The target was an HTH LytTR-type domain-containing protein from Bacteroidota, and the sequence used may represent only one domain of it. The binding site spanned strands and adjoining loops, where hydrophobic side chains lay among lysines, histidines and asparagines.

Target sequence: MQSFFFIHLNKQFIRINLHDIKYVEALAHHVKIYTDHGNFIPHLSLKQLETKLPMDLFARVNRSTLVPLQRIVSFDKDTAFLKDKKFSFTDKYKKEFEEKVTILLHQENNAGKTPE

The binder was a nanobody (VHH) with this starting sequence: QVQLQESGGGLVQAGGSLRLSCAASGSISSFNNVDWDRQAPGKQRELVATILPDGKTFYADSVKGRFTISRDNAKNTVYLQMNSLKPEDTAVYYCNANSFSRSFGGRQYWGQGTQVTVSS

A model of the two together, with the target as the first chain:
């Protein structure tokens, strides 16, 4: 199981470690990969990139944005919040995101009725 | 260590033009992309324009046709020509450069920002 991939940039292949990725944005026929160590703009589409990523660890939030699940600090009905950035969900991708994450909610037990 | 310095900001009336400069203390031919970002009060930073080593450029939709990014390797400077300025272009403009080296991997350098204010 690889925790990295290579991108072609400036006549060489550059290693991108998955845990360094902050988020990825589409940029016409390129993607901009934001990392802890700078940004890179390889000639790749988001769809091409998604074929190589472990998509149980990443989520699309909208048509142009892909985020690692572990970089999402919080979310509400419309927005994913990262440390220094926020992105709006579209409805389709919000539903897909919720199916990937574990949300722990308090459940009221129905085991017995409380007397008055 | 490379240092970036923006200049060329100021106050301008709507419809006017400004040219921002991002001067580097070292050679810009070793950088990958160089970007102009901006941040208006109460808003998050957004990409405005980027230029790649091969000269390919990208622009935010809000500035396409009005702004032009370019570079002069001999002067180690990246420019942002801003035409037909609108009040909504008011922001602090930042340049940043991205590089890769086999010794250190990826690195990003930031300038201090230059204020652009467009009055109606």
């Amino acid at each position: 199981m690889q925790s990295f991939f290579f991108i072609h940039l400036n006549k060489q292949f550059i290693r991108i470690n998955l845990h360094d990725i902050k988020y990825v944005e589409a940029l016409a026929h390129h993607v901009k990969i934001y990392t802890d160590h700078g940004n890179f703009i390889p000639h790749l589409s988001l769809k091409q990139l998604e074929t190589k990523l472990p998509m149980d660890l990443f989520a699309r939030v909208n048509r142009s944005t892909l985020v690692p699940l572990q970089r999402i600090v919080s979310f509400d009905k419309d927005t994913a919040f990262l440390k220094d950035k926020k992105f709006s969900f579209t409805d389709k991708y919000k539903k897909e995101f919720e199916e990937k994450v574990t949300i722990l909610l308090h459940q009221e037990n129905n085991a017995g009725k409380t007397p008055e | 260590q490379v240092q970036l310095q923006e200049s060329g900001g100021g106050l301008v009336q709507a419809g006017g033009s400004l040219r921002l400069s991002c001067a580097a203390s070292g050679s810009i031919s070793s950088f990958n992309n160089v970007d102009w970002d901006r941040q208006a009060p109460g808003k998050q930073r957004e990409l405005v324009a980027t230029i790649l080593p091969d000269g390919k450029t990208f622009y935010a939709d809000s500035v396409k046709g009005r702004f032009t990014i370019s570079r002069d390797n001999a002067k180690n400077t990246v420019y942002l020509q801003m035409n037909s300025l609108k009040p909504e272009d008011t922001a602090v403009y930042y340049c940043n450069a991205n590089s890769f080296s086999r010794s250190f991997g990826g690195r990003q350098y930031w300038g201090q920002g230059t204020q652009v204010t467009v009055s109606s």

All structures and changes in binding described here were computed, and none was measured. Residues are numbered sequentially along each chain, not by an antibody scheme, and all mutations were in the binder.

In the starting model, binder L47 and F58 rested against target L27, while binder N33, T50 and L52 gathered around target I41. Binder F100 met target I14 and F40, and binder D35 formed a salt bridge with target K32. Framework residues Q44 and R45 made hydrogen bonds to target K86 and K85, respectively.

The first mutant, N32L/F58L, was a better predicted binder than the starting design. In CDR1, N32 had hydrogen-bonded to target N10, whereas leucine lay against both N10 and F40. In CDR2, L58 kept the phenylalanine's contacts with target L27 and H30 but not A28. Binder F100 lost target F40, and binder Q108 lost target G38. The new hydrophobic contact in CDR1 may have outweighed these losses, although neither mutation was tested alone. This mutant became the running best.

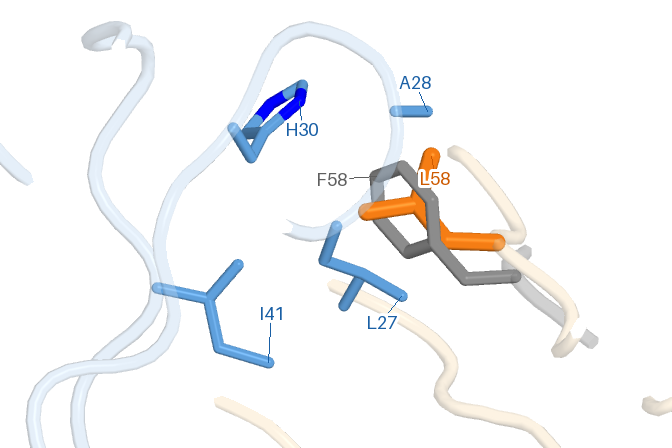
F58L is shown with the old side chain in gray, the new one in orange and target L27, A28, H30 and I41 in blue. The close-ups each come from a single predicted structure, whose polar contacts are dashed; the text counts only contacts that most of the models share.

L58T/R107K was predicted to be severely damaging and was discarded. In the running best, L58 touched target L27 and H30, and R107 in CDR3 shared a backbone hydrogen bond with target H37. The mutant could not be placed reliably on the target, so there were no new contacts to show which mutation was responsible.

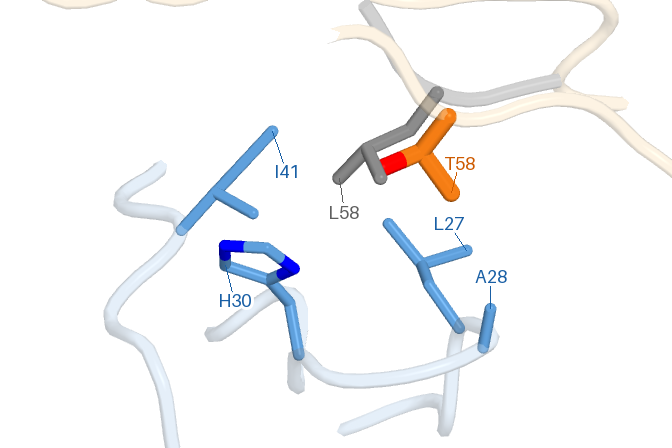
L58T is shown beside target L27, A28, H30 and I41.

N33K/L58Y was far inferior by the score and was also dropped. It put a long, charged side chain where CDR1 had met target I41, and a large aromatic one where L58 had met target L27 and H30. Either might have been hard to accommodate, but no dependable complex emerged to confirm this.

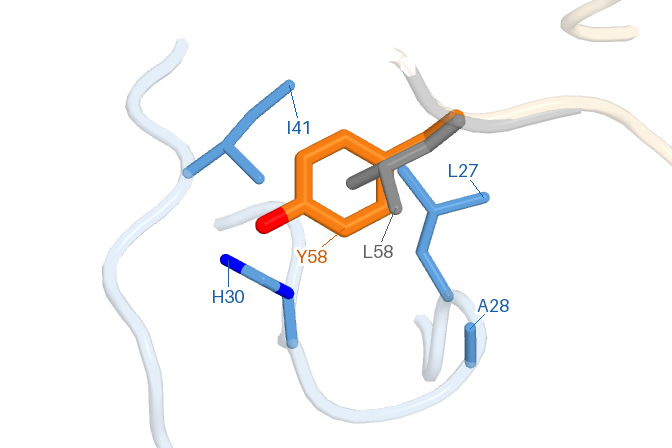
L58Y is overlaid on the earlier design's pose, with target L27, A28, H30 and I41.

The CDR2 pair P53R/K56T was predicted to bind more tightly. Arginine lay against target N10 as proline had, while the shorter T56 gave up most of the lysine's contact with target H30. Binder L32 and Q44 lost their packing against target N10 and K86, respectively, and binder R107 lost its backbone bond to target H37. These contacts did not explain the gain. Both mutations were carried forward.

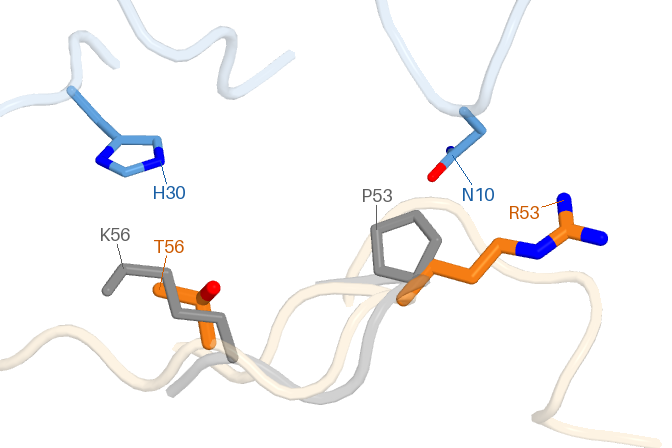
P53R and K56T appear with target N10 and H30.

L58F/N98S was predicted to be tolerated, with no clear benefit. The restored phenylalanine regained target A28. In CDR3, serine preserved the asparagine's hydrogen bond to the backbone of target N39 and also touched G38. Gains elsewhere, including a bond from binder N33 to the same backbone, came with losses such as the contact between binder T50 and target I41. The running best was unchanged.

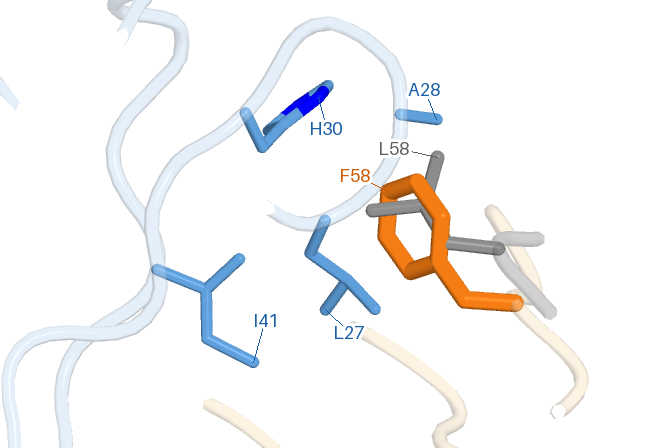
L58F is drawn among target L27, A28, H30 and I41.

Y59F/R107K left predicted binding about the same and was not adopted. Both positions were peripheral before and after: binder residue 59 only grazed target L27, and residue 107 only grazed target H37. The tolerance of R107K here suggested that L58T had been the more harmful part of the earlier L58T/R107K.

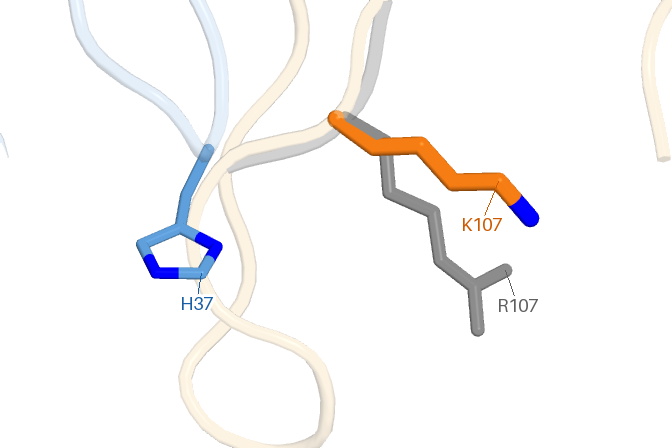
R107K is shown next to target H37.

N33H/F100M was expected neither to help nor to hurt. Histidine kept the contact with target I41 and added packing and a hydrogen bond at the backbone of target N39. In CDR3, methionine held target I14 but lost the phenylalanine's contacts with Q12 and F40. A gain at one position may have offset a loss at the other, and neither mutation was kept.

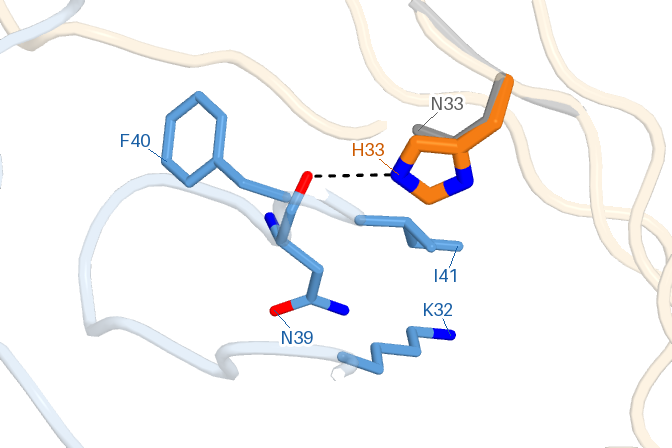
N33H appears with target K32, N39, F40 and I41.

R53S was level with the running best by the score. Serine replaced the arginine's packing against target N10 with a hydrogen bond, and binder L32 picked up target N10 and I14. Position 53 therefore seemed to need neither length nor positive charge, although arginine was retained.

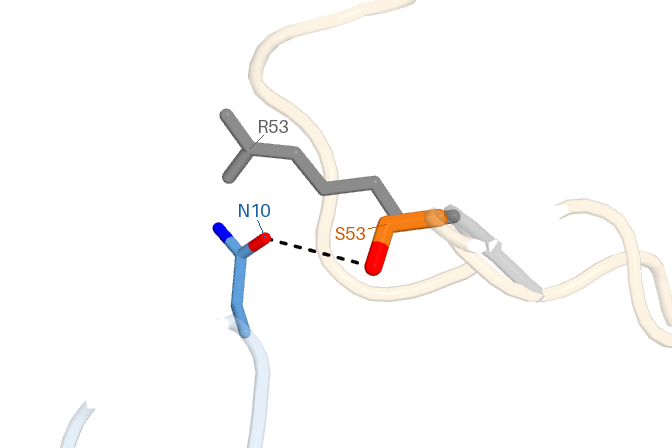
R53S is drawn beside target N10.

L32P/N33M was a much poorer predicted binder and was rejected. These adjacent CDR1 residues had contacted target F40 and I41, respectively, and the mutant gave no trustworthy binding arrangement. Proline restricts the backbone and may have distorted the loop, but the longer methionine could also have contributed.

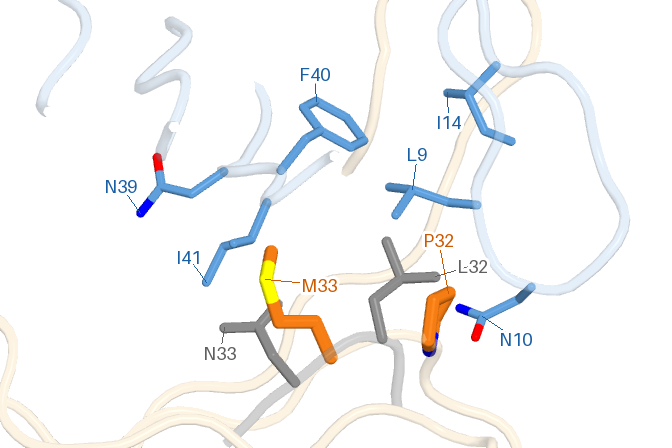
L32P and N33M are shown with target L9, N10, I14, N39, F40 and I41.

L58V/N98F was expected to hurt greatly and was set aside. L58 had lain against target L27 and H30, and N98 had bonded to the backbone of target N39, but the mutant's position on the target was uncertain. Valine, like threonine, branches close to the backbone, while phenylalanine brought bulk without a hydrogen-bonding side chain to a polar spot. The two effects could not be separated.

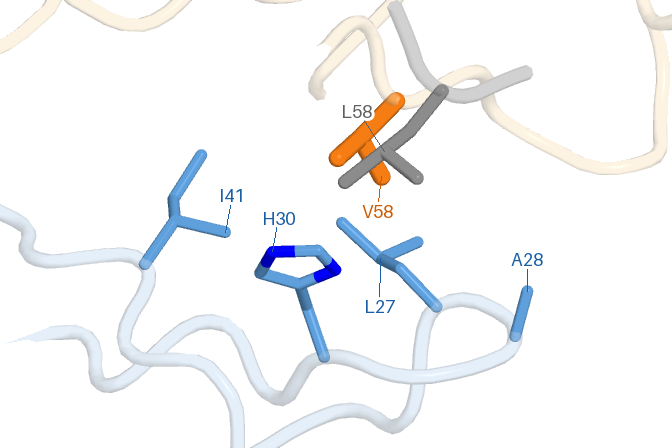
L58V appears among target L27, A28, H30 and I41.

L58D alone was predicted to be tolerated without improving binding. Aspartate kept target L27 and H30, reached A28 and H29, and hydrogen-bonded to the backbones of both histidines and the side chain of H30. Meanwhile, binder N98 lost its hold on target N39, and binder Q44 lost its bond to target K86. Polar contacts could apparently substitute for hydrophobic ones at position 58, but leucine stayed in the running best.

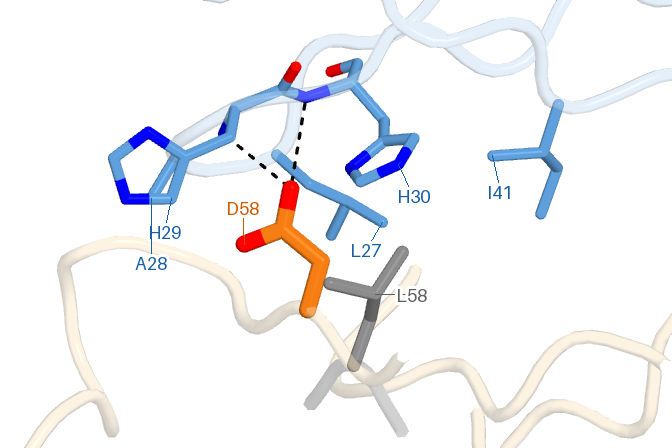
L58D is shown with target L27, A28, H29, H30 and I41.

N98D was predicted to be advantageous. Asparagine had bonded to the backbone of target N39, whereas aspartate bonded to its side chain, still packed against it and formed a salt bridge with target K32. Binder L32 also gained target L9, binder T50 gained target L27, and binder Q44 shifted its packing from target K85 to K86. The likeliest reason for the gain was a second negative charge, with almost no change in size, beside the lysine already paired with binder D35. This mutant became the running best.

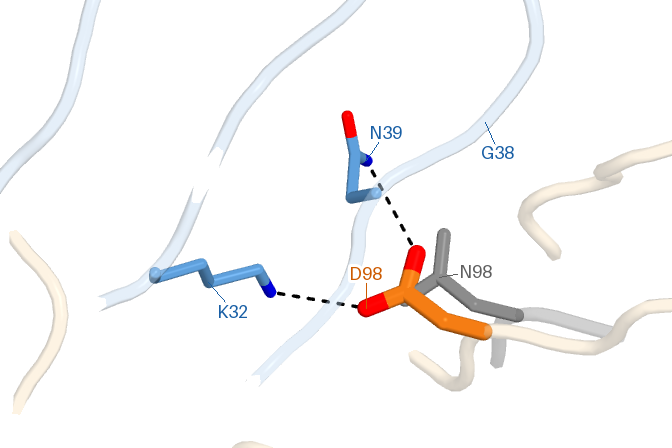
N98D is drawn with target K32, G38 and N39.

N33F/F100N was predicted to bind far more weakly and was not kept. F33 added target K32 and N39 to the existing I41 contact, but N100 lost target I14 and F40 and found no stable partner. Binder L32 also came away from target L9 and F40. Uncovering this hydrophobic patch was a plausible cause, although the ring at position 33 may have shared the blame.

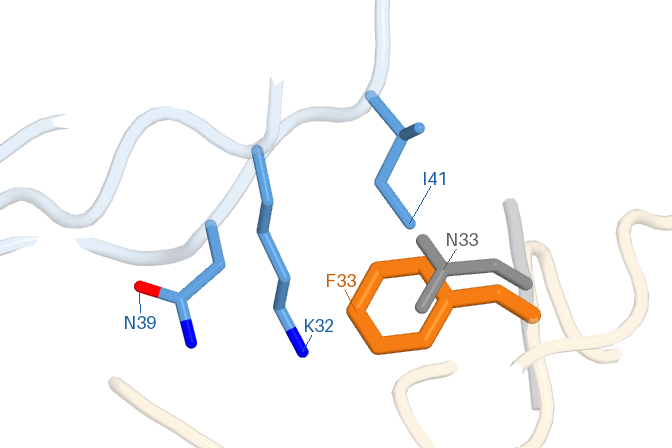
N33F appears beside target K32, N39 and I41.

Y59E/F100A was markedly inferior by the score, leaving the running best in place. Glutamate, like tyrosine, hardly reached target L27, whereas alanine lost the phenylalanine's contacts with target I14 and F40. Together with the previous mutant, this suggested that position 100 needed a sizeable hydrophobic side chain, though neither mutant isolated that position.

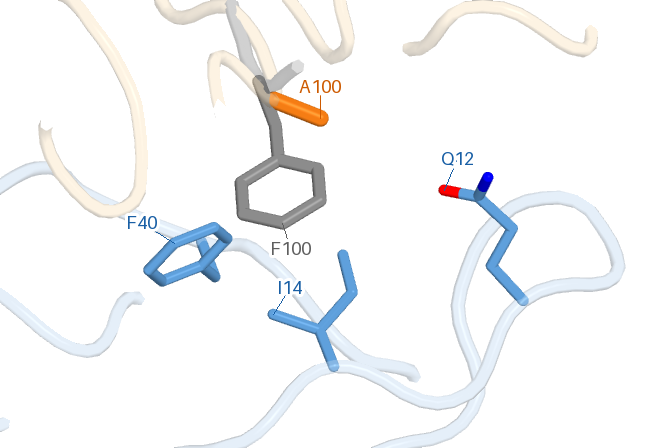
F100A is shown with target Q12, I14 and F40.

T50I made no appreciable difference to predicted binding. Isoleucine at this CDR2 position touched target L27 and I41 just as threonine had, so the added hydrophobicity brought no new partner. Threonine was retained.

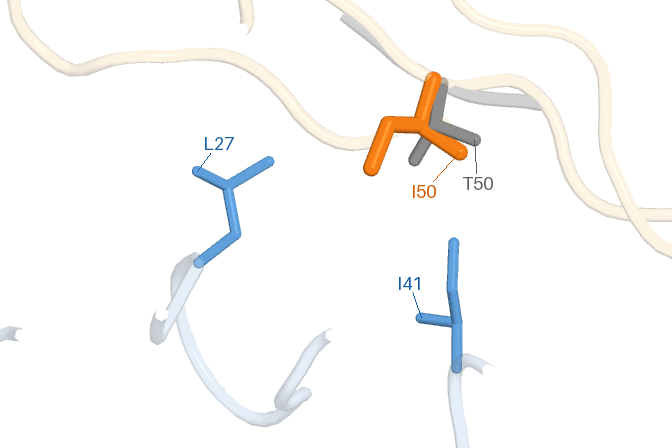
T50I is drawn with target L27 and I41.

N33I on its own was predicted to be highly damaging and was discarded. Isoleucine touched target N39 and F40 as well as the original I41, but binder L32 lost target L9 and binder T50 lost target L27. A branched, nonpolar side chain here may have displaced neighbouring parts of the interface. The result also raised the possibility that position 33 had contributed to the poor outcomes of the pairs containing N33K, N33M and N33F.

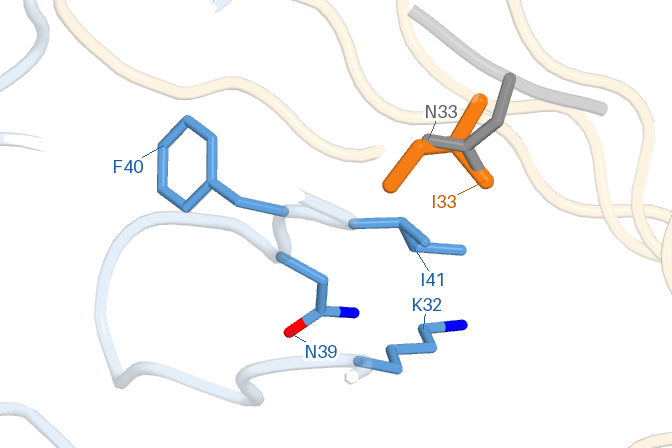
N33I appears among target K32, N39, F40 and I41.

L58F/N96W was a far poorer predicted binder and was rejected. L58 had contacted target L27 and H30, and N96 in CDR3 had only brushed target K32, but no credible complex was obtained for the mutant. Because phenylalanine had been tolerated at position 58 before, tryptophan was the likelier cause, perhaps through crowding near the salt bridges.

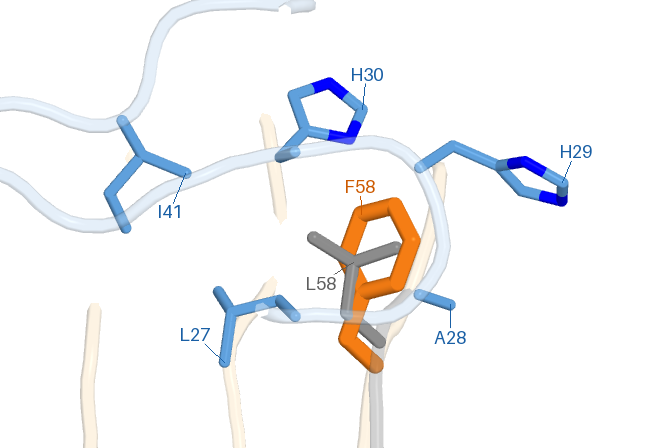
L58F is shown beside target L27, A28, H29, H30 and I41.

The best design overall was N32L/P53R/K56T/F58L/N98D. It was predicted to bind much more tightly than the starting nanobody, and its interface was modelled with confidence.

Final sequence: QVQLQESGGGLVQAGGSLRLSCAASGSISSFLNVDWDRQAPGKQRELVATILRDGTTLYADSVKGRFTISRDNAKNTVYLQMNSLKPEDTAVYYCNADSFSRSFGGRQYWGQGTQVTVSS

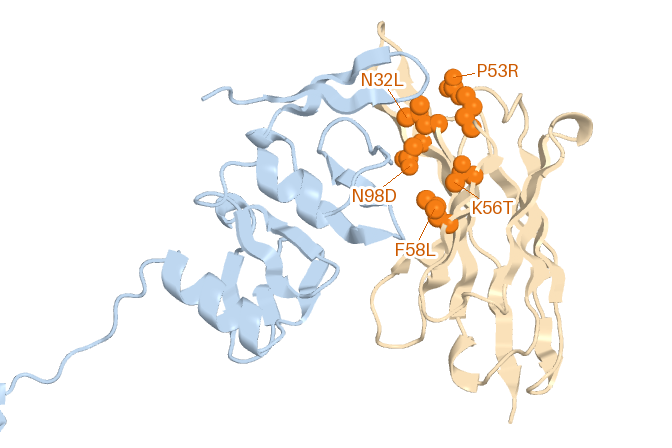
The final complex is shown with the target in pale blue, the binder in pale orange and the side chains that differ from the start as orange spheres.

Taken together, the predictions favored a binder that paired target K32 with acidic side chains at positions 35 and 98 and covered the hydrophobic surfaces nearby. N98D was the only improvement traced to a single mutation. Binder L32 and F100 covered target L9, I14 and F40, while binder L47, T50, L52 and L58 covered target L27 and I41. Hydrogen bonds from binder Q44, R45, G106 and Q108 to target K86, K85, H37 and N39, respectively, completed the interface. Position 33 appeared to suit a neutral, polar side chain such as asparagine or histidine, and position 100 a large hydrophobic one such as phenylalanine or possibly methionine. Positions 50, 53 and 107 allowed some variation, and position 58 accepted leucine, phenylalanine or aspartate.

The predictions argued most directly against isoleucine at binder position 33, despite its added contacts. Less certainly, because the evidence came from paired mutations, they disfavored lysine, methionine or phenylalanine at 33, alanine or asparagine at 100, proline at 32, threonine, valine or tyrosine at 58, and bulky aromatic side chains at 96 or 98.